Client: A tryptophan on a helix marks the site on our target, the bacterial FAD assembly factor SdhE.

The target sequence is: MDNDQDLDVIRKRLIYRAWHRGTREMDMLIGNFAKSYVPHFNTNELSEFENILNIPDQDLYDWYSGRKQIPENQSGHVMKKFLKHRFSA

The starting nanobody is: QVQLVESGGGLVQAGGSLRLSCAASGYTSSIEVLGWFRQAPGKEREGVAAMRTRDGVALYADSVKGRFTISRDKGKNTVYLQMDSLKPEDTATYYCAADTGELIGSWFDHWGQGTQVTVSS

Folding the sequences together gives this model.
Amino acid sequence: MDNDQDLDVIRKRLIYRAWHRGTREMDMLIGNFAKSYVPHFNTNELSEFENILNIPDQDLYDWYSGRKQIPENQSGHVMKKFLKHRFSA
Amino acid sequence: QVQLVESGGGLVQAGGSLRLSCAASGYTSSIEVLGWFRQAPGKEREGVAAMRTRDGVALYADSVKGRFTISRDKGKNTVYLQMDSLKPEDTATYYCAADTGELIGSWFDHWGQGTQVTVSS
Repeated sequence: MDNDQDLDVIRKRLIYRAWHRGTREMDMLIGNFAKSYVPHFNTNELSEFENILNIPDQDLYDWYSGRKQIPENQSGHVMKKFLKHRFSA
Repeated sequence: QVQLVESGGGLVQAGGSLRLSCAASGYTSSIEVLGWFRQAPGKEREGVAAMRTRDGVALYADSVKGRFTISRDKGKNTVYLQMDSLKPEDTATYYCAADTGELIGSWFDHWGQGTQVTVSS
């Protein structure tokens, strides 16, 4: 299949992965975030987002809630946007 | 098309309970998320609770966790918001909302007209 068309194929795939990532509250937040932001991500942002999808829910929730400080090596541009994201329309 | 109609609002004393209902009609099989929002006079609309229809996973605003419960009739197109331990700050117009996935960049693309909840002190 043709994989070299454009970033939109990658964007759609990552939105799908985020929305079907799991069955926890954090997965709903990530899915909502992806539908809102991923359509506008460039290549670097898409790569960072794919890595975020692999982080265990407990770690994401601890950082999101402020229960733990985010490590410097996880503090990229997309992660910062996600941690400020709130349930919204 | 999806249409949403809320009911169950009213006047209640602080500490009391209300149950809101939202009946969905139209192409309801396309609905991926059902949710509740509220707006008090002079304030921005805020999310209250949402439920993903495929598995029932729920999301709540911090201000209502432990007091409000979103639920849905099995096999039905009705979603409920059980509101317990009500406070005057819960006073708002409550809106039912649905996301069908049709709009890119928007989570909820269909909205009801709202039902008023007033909590007296």

How do they meet?

Consultant: All structures and binding effects here are computed, with none measured. Numbering is sequential along each chain, without an antibody scheme. That tryptophan, Trp19, touches all three of the binder's CDR loops. Target Lys35 forms salt bridges with binder Glu32 and Asp99, while the target loop from Phe87 to Ala89 rests against the nanobody framework. Each candidate is made from the best design so far, the template, and compared with it.

Client: What does R52N do in CDR2?

Consultant: It is predicted to weaken binding, so the template stays. Binder Arg52 hydrogen-bonds to the backbone of target Trp19 and Gly22 and lies against Trp19 and Met28. Asparagine is probably too short to do the same, though this candidate has no reliable pose to inspect.

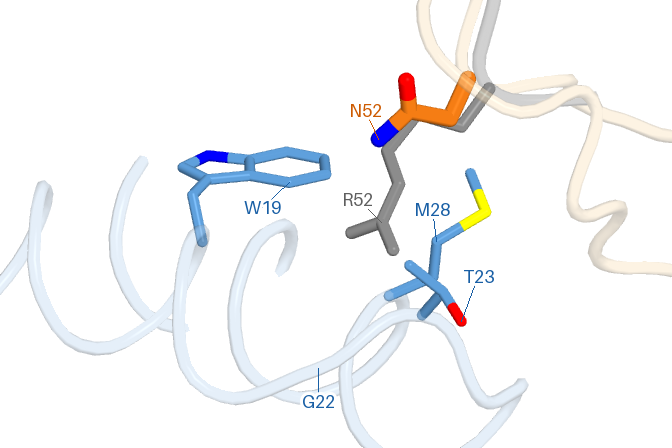
R52N, with the old side chain in gray, the new one in orange, and target Trp19, Gly22, Thr23 and Met28 in blue. The close-ups each come from a single predicted structure, whose polar contacts are dashed; the discussion ignores those that don't recur across predictions.

Client: What about A58K/W107N, in CDR2 and CDR3?

Consultant: That is a predicted gain, and both substitutions enter the template. Binder position 58 only grazes target Glu25 and Met28, before and after. Binder Trp107 lay against target Trp19, Met28, Asn32 and Phe87; Asn107 instead hydrogen-bonds to Asn32, including its backbone, and Ser36, and touches Lys35 and Ala89. A small amide may suit that polar stretch of helix, but the pairing prevents crediting either substitution alone.

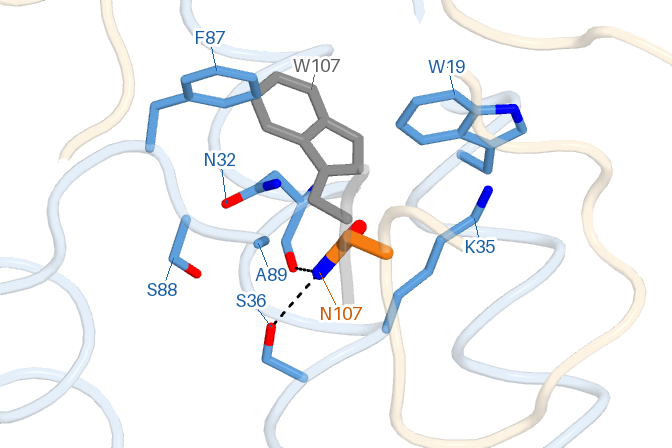
W107N among target Trp19, Asn32, Lys35, Ser36 and Phe87 to Ala89.

Client: And I104Y in CDR3?

Consultant: It is predicted to improve binding and is carried forward. The isoleucine touched only target Pro39, whereas tyrosine also reaches Lys12 and Ile15. Its broad ring probably covers more of the nonpolar surface there, including the lysine's hydrocarbon stem.

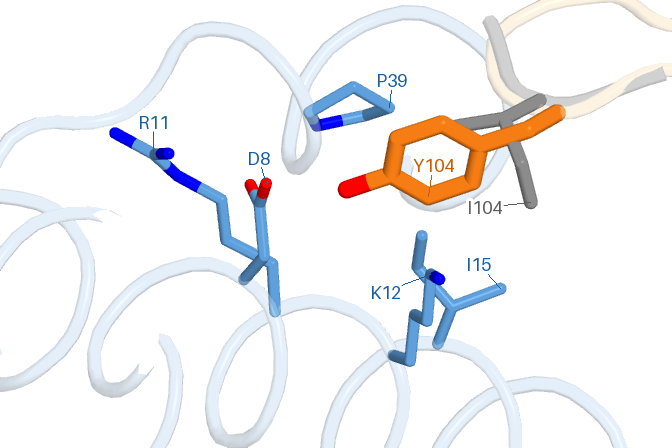
I104Y beside target Asp8, Arg11, Lys12, Ile15 and Pro39.

Client: How does A50V/D99E fare, in CDR2 and CDR3?

Consultant: The pair is expected to hurt and is dropped. Valine keeps alanine's contact with target Phe87 and adds Met28, while glutamate preserves the salt bridge to target Lys35. Binder Tyr104 gains target Arg11, but binder Asn107 loses a hydrogen bond to target Asn32. Either larger side chain might nudge the fit out of place.

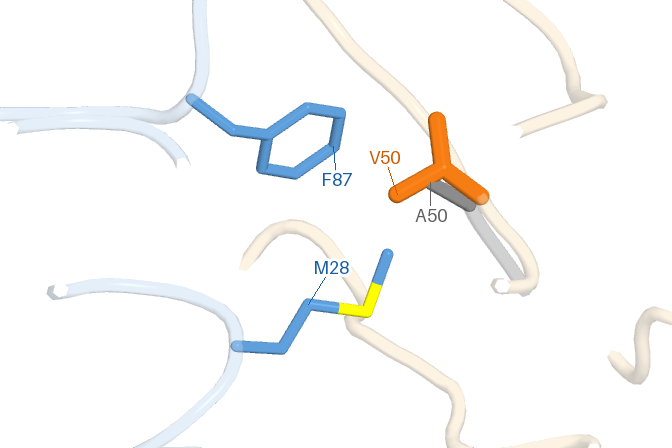
A50V facing target Met28 and Phe87.

Client: What happens with F108L in CDR3?

Consultant: Predicted binding is about the same, so the template keeps Phe108. Leucine retains target Ser88 and Ala89 and adds Phe87. Among other shifts, binder Asn107 trades some contact with target Asn32 for a hydrogen bond to the Ser88 backbone, and binder Phe37 loses target Ala89. These changes may cancel.

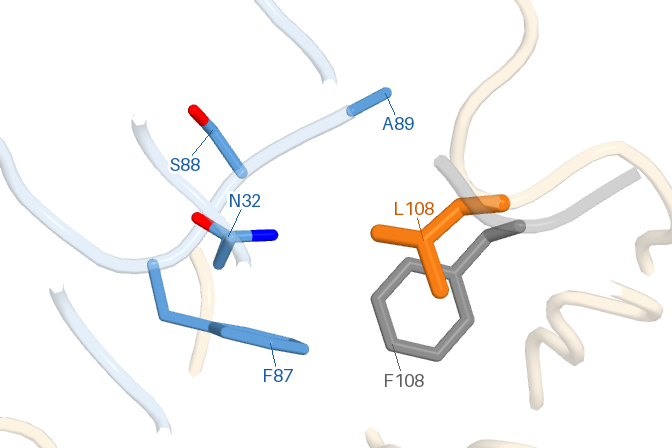
F108L near target Asn32, Phe87, Ser88 and Ala89.

Client: And D99S/F108K?

Consultant: A large predicted loss follows, and neither is kept. Serine reduces the salt bridge with target Lys35 to a hydrogen bond. Lysine finds no stable partner where phenylalanine met target Ser88 and Ala89, and binder Asn107 lets go of target Asn32. New hydrogen bonds elsewhere, to target Phe87 and His20, apparently cannot compensate. Either substitution could be responsible.

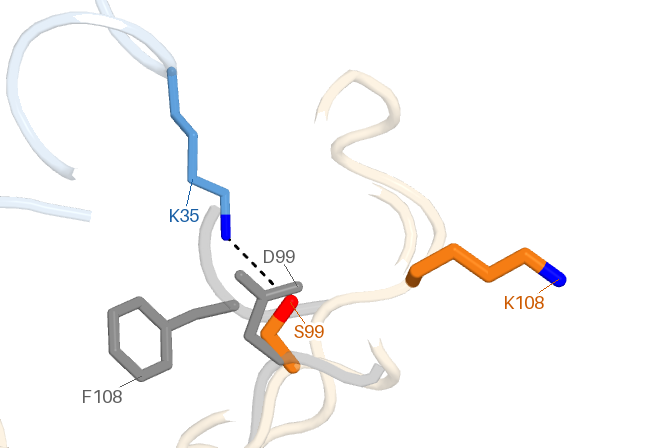
D99S/F108K with target Lys35, the old binder overlaid on the new pose.

Client: What about D99L/Y104E?

Consultant: This candidate is far less likely to bind, by the model, and is set aside. Leucine touches target Trp19 and Lys35 but cannot form a salt bridge, and binder Glu32 loses its own bridge to Lys35. Glutamate at 104 abandons target Lys12, Ile15 and Pro39, merely brushing Lys35. Lost charge pairing and lost ring packing are both plausible causes.

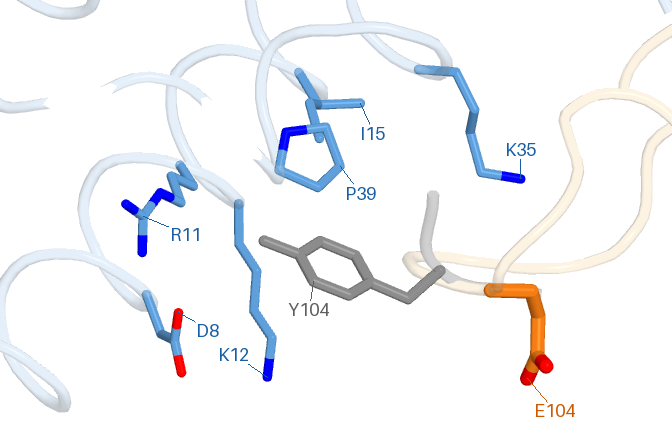
Y104E with target Lys12, Ile15, Lys35 and Pro39.

Client: How does Y104F compare?

Consultant: It leaves predicted binding essentially unchanged, and Tyr104 stays. Phenylalanine covers target Lys12, Ile15 and Pro39 and adds Asp8 and Arg11, although binder Asn107 loses some contact with target Asn32. This suggests that the ring matters more than the hydroxyl.

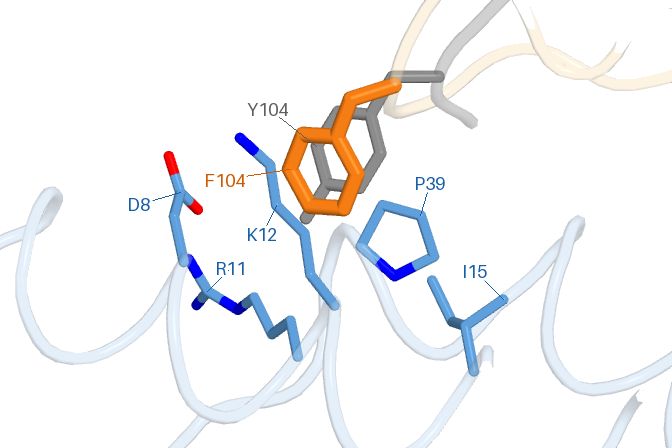
Y104F beside target Asp8, Arg11, Lys12, Ile15 and Pro39.

Client: And Y104L?

Consultant: Leucine is predicted to impair binding, so the template keeps tyrosine. The contacts with target Lys12, Ile15 and Pro39 vanish with nothing lasting in their place. Hydrophobicity alone seems insufficient without the reach and flat face of a ring.

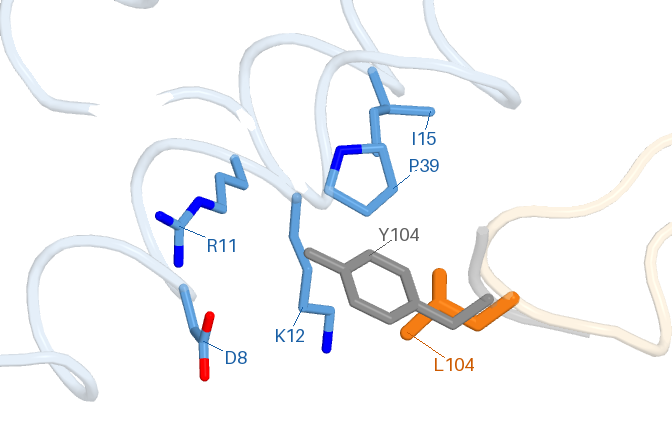
Y104L with target Asp8, Arg11, Lys12, Ile15 and Pro39.

Client: What does N107L do?

Consultant: It brings a predicted loss and is discarded. Leucine sits against target Lys35, Ser36 and Ala89, but lacks asparagine's hydrogen bonds to Asn32 and Ser36. Since the two side chains are similar in size, the missing polar group is the likely reason.

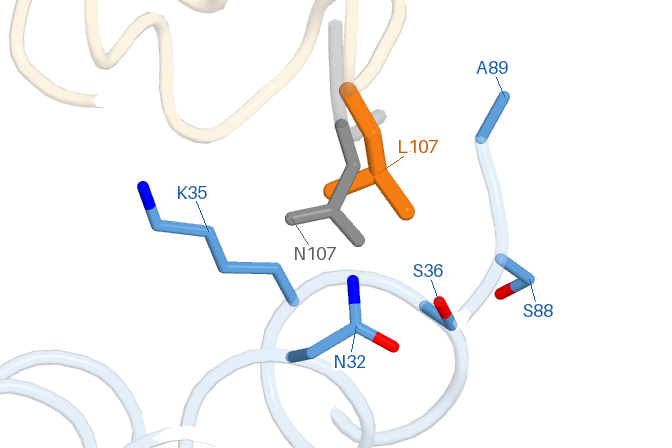
N107L among target Asn32, Lys35, Ser36, Ser88 and Ala89.

Client: How about R52I?

Consultant: Binding is predicted to weaken sharply, so binder Arg52 remains. No dependable pose emerges, but an isoleucine side chain cannot donate arginine's hydrogen bonds to the backbone of target Trp19 and Gly22. Together with R52N, this suggests a need for both length and hydrogen-bond donors.

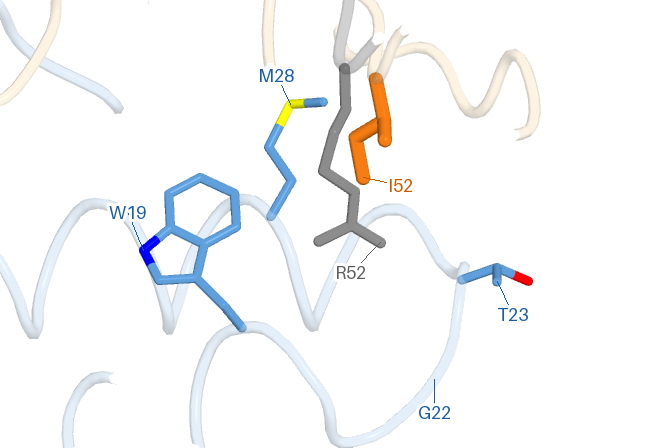
R52I with target Trp19, Gly22, Thr23 and Met28.

Client: And K58H?

Consultant: Little change is expected, and the template keeps Lys58. Both side chains only skim target Glu25 and Met28, so this position probably contributes little.

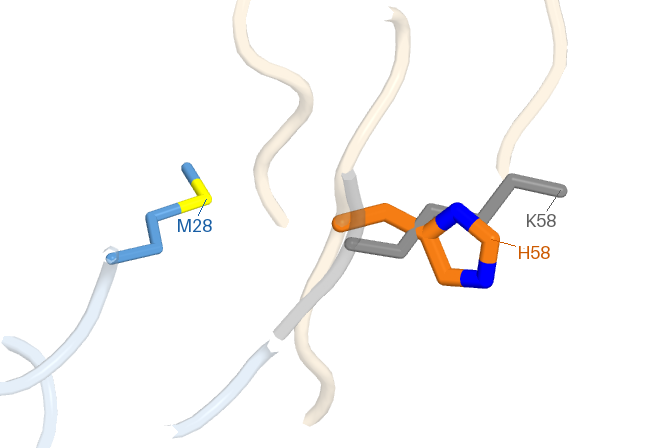
K58H near target Met28.

Client: What about its CDR2 neighbour, with L59I?

Consultant: It is predicted to strengthen binding and joins the template. Both isomers nestle against target Glu25, Met28, Leu29 and Phe87, so the contacts do not explain the difference. Branching closer to the backbone may fit this largely nonpolar patch more snugly.

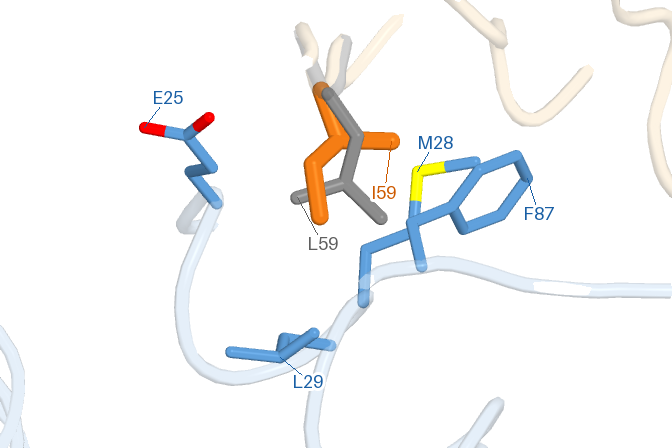
L59I against target Glu25, Met28, Leu29 and Phe87.

Client: How does Y104H/F108Y turn out?

Consultant: It is expected to hurt badly, and the template stands. In that template, Tyr104 hydrogen-bonds to target Asp8 and covers Lys12, Ile15 and Pro39; the smaller, more polar histidine retains only Lys12. Binder position 108 shifts from target Phe87 and Ala89 to Ser88 and Ala89. Binder Glu32 also loses its salt bridge, and binder Arg52 its packing against target Trp19. The two substitutions' effects cannot be separated.

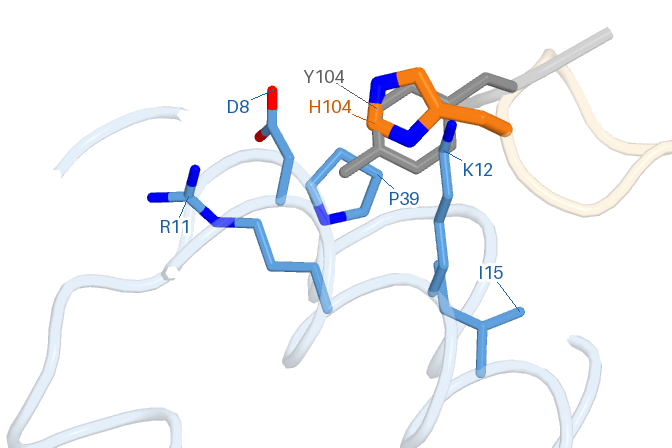
Y104H with target Asp8, Arg11, Lys12, Ile15 and Pro39.

Client: What does A50L do?

Consultant: The predicted loss is large, so binder Ala50 stays. Leucine adds target Met28 to the existing Phe87 contact, but binder Glu32 loses its bridge to target Lys35, and binder Arg52 and Arg54 stop packing against target Trp19 and His20, respectively. Extra bulk here probably displaces neighbouring contacts.

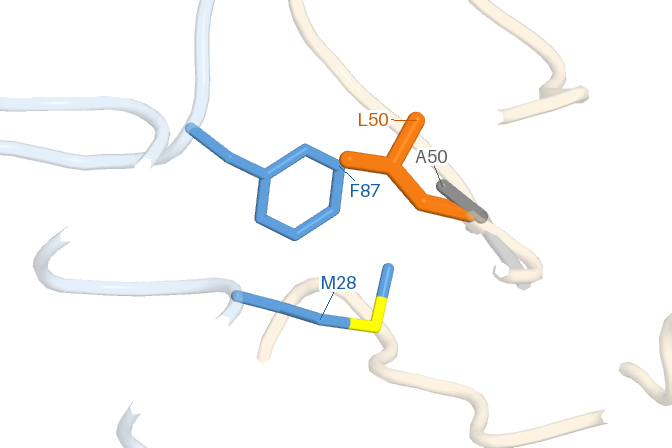
A50L facing target Met28 and Phe87.

Client: And I59R?

Consultant: By the model, that candidate is much less likely to bind, and it is not adopted. Isoleucine lay against target Glu25, Met28, Leu29 and Phe87, while the arginine version cannot be placed with confidence. Despite the nearby glutamate, a long charged side chain probably suits this greasy patch poorly.

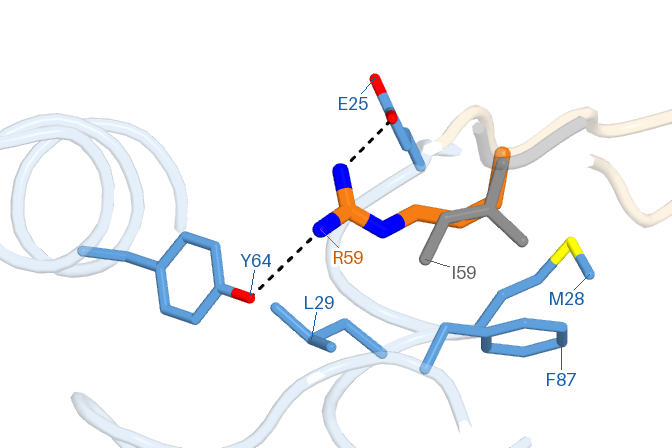
I59R with target Glu25, Met28, Leu29, Tyr64 and Phe87.

Client: What about N107K?

Consultant: It is predicted to impair binding, so binder Asn107 is retained. Lysine still hydrogen-bonds to target Ser36 and adds bonds to Ser88 and the Ala89 backbone, but it leaves Asn32. As with leucine, giving up that partner may cost more than other contacts return.

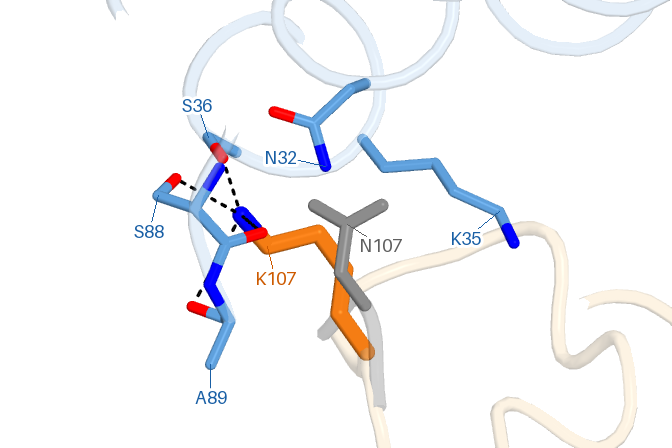
N107K among target Asn32, Lys35, Ser36, Ser88 and Ala89.

Client: Which design comes out best overall?

Consultant: The one carrying A58K/L59I/I104Y/W107N. It is a large predicted gain over the start, though confidence in its modelled interface is only moderate.

Its sequence is: QVQLVESGGGLVQAGGSLRLSCAASGYTSSIEVLGWFRQAPGKEREGVAAMRTRDGVKIYADSVKGRFTISRDKGKNTVYLQMDSLKPEDTATYYCAADTGELYGSNFDHWGQGTQVTVSS

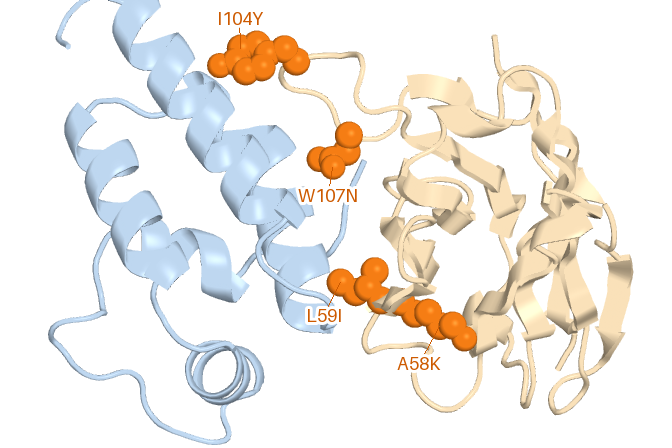
The final complex, with the target in pale blue, the binder in pale orange and side chains that differ from the start as orange spheres.

Client: So what does this target want from a binder?

Consultant: In CDR2, the predictions favor arginine at 52 to reach the backbone of target Trp19 and Gly22, a small residue at 50 beside target Phe87, and isoleucine at 59 against target Met28, Leu29 and Phe87. Binder position 58 appears tolerant.

In CDR3, they favor tyrosine or phenylalanine at 104 across target Lys12, Ile15 and Pro39, and a short amide at 107 for target Asn32 and Ser36. Phenylalanine or leucine serves at 108. Keeping binder Glu32 and Asp99 paired with target Lys35 looks prudent, although the former is never substituted and the latter changes only in pairs.

The predictions argue against shortening 52, adding bulk at 50, putting arginine at 59, removing the ring at 104, or using leucine or lysine at 107. A new contact is not expected to help if it unsettles the ones around it.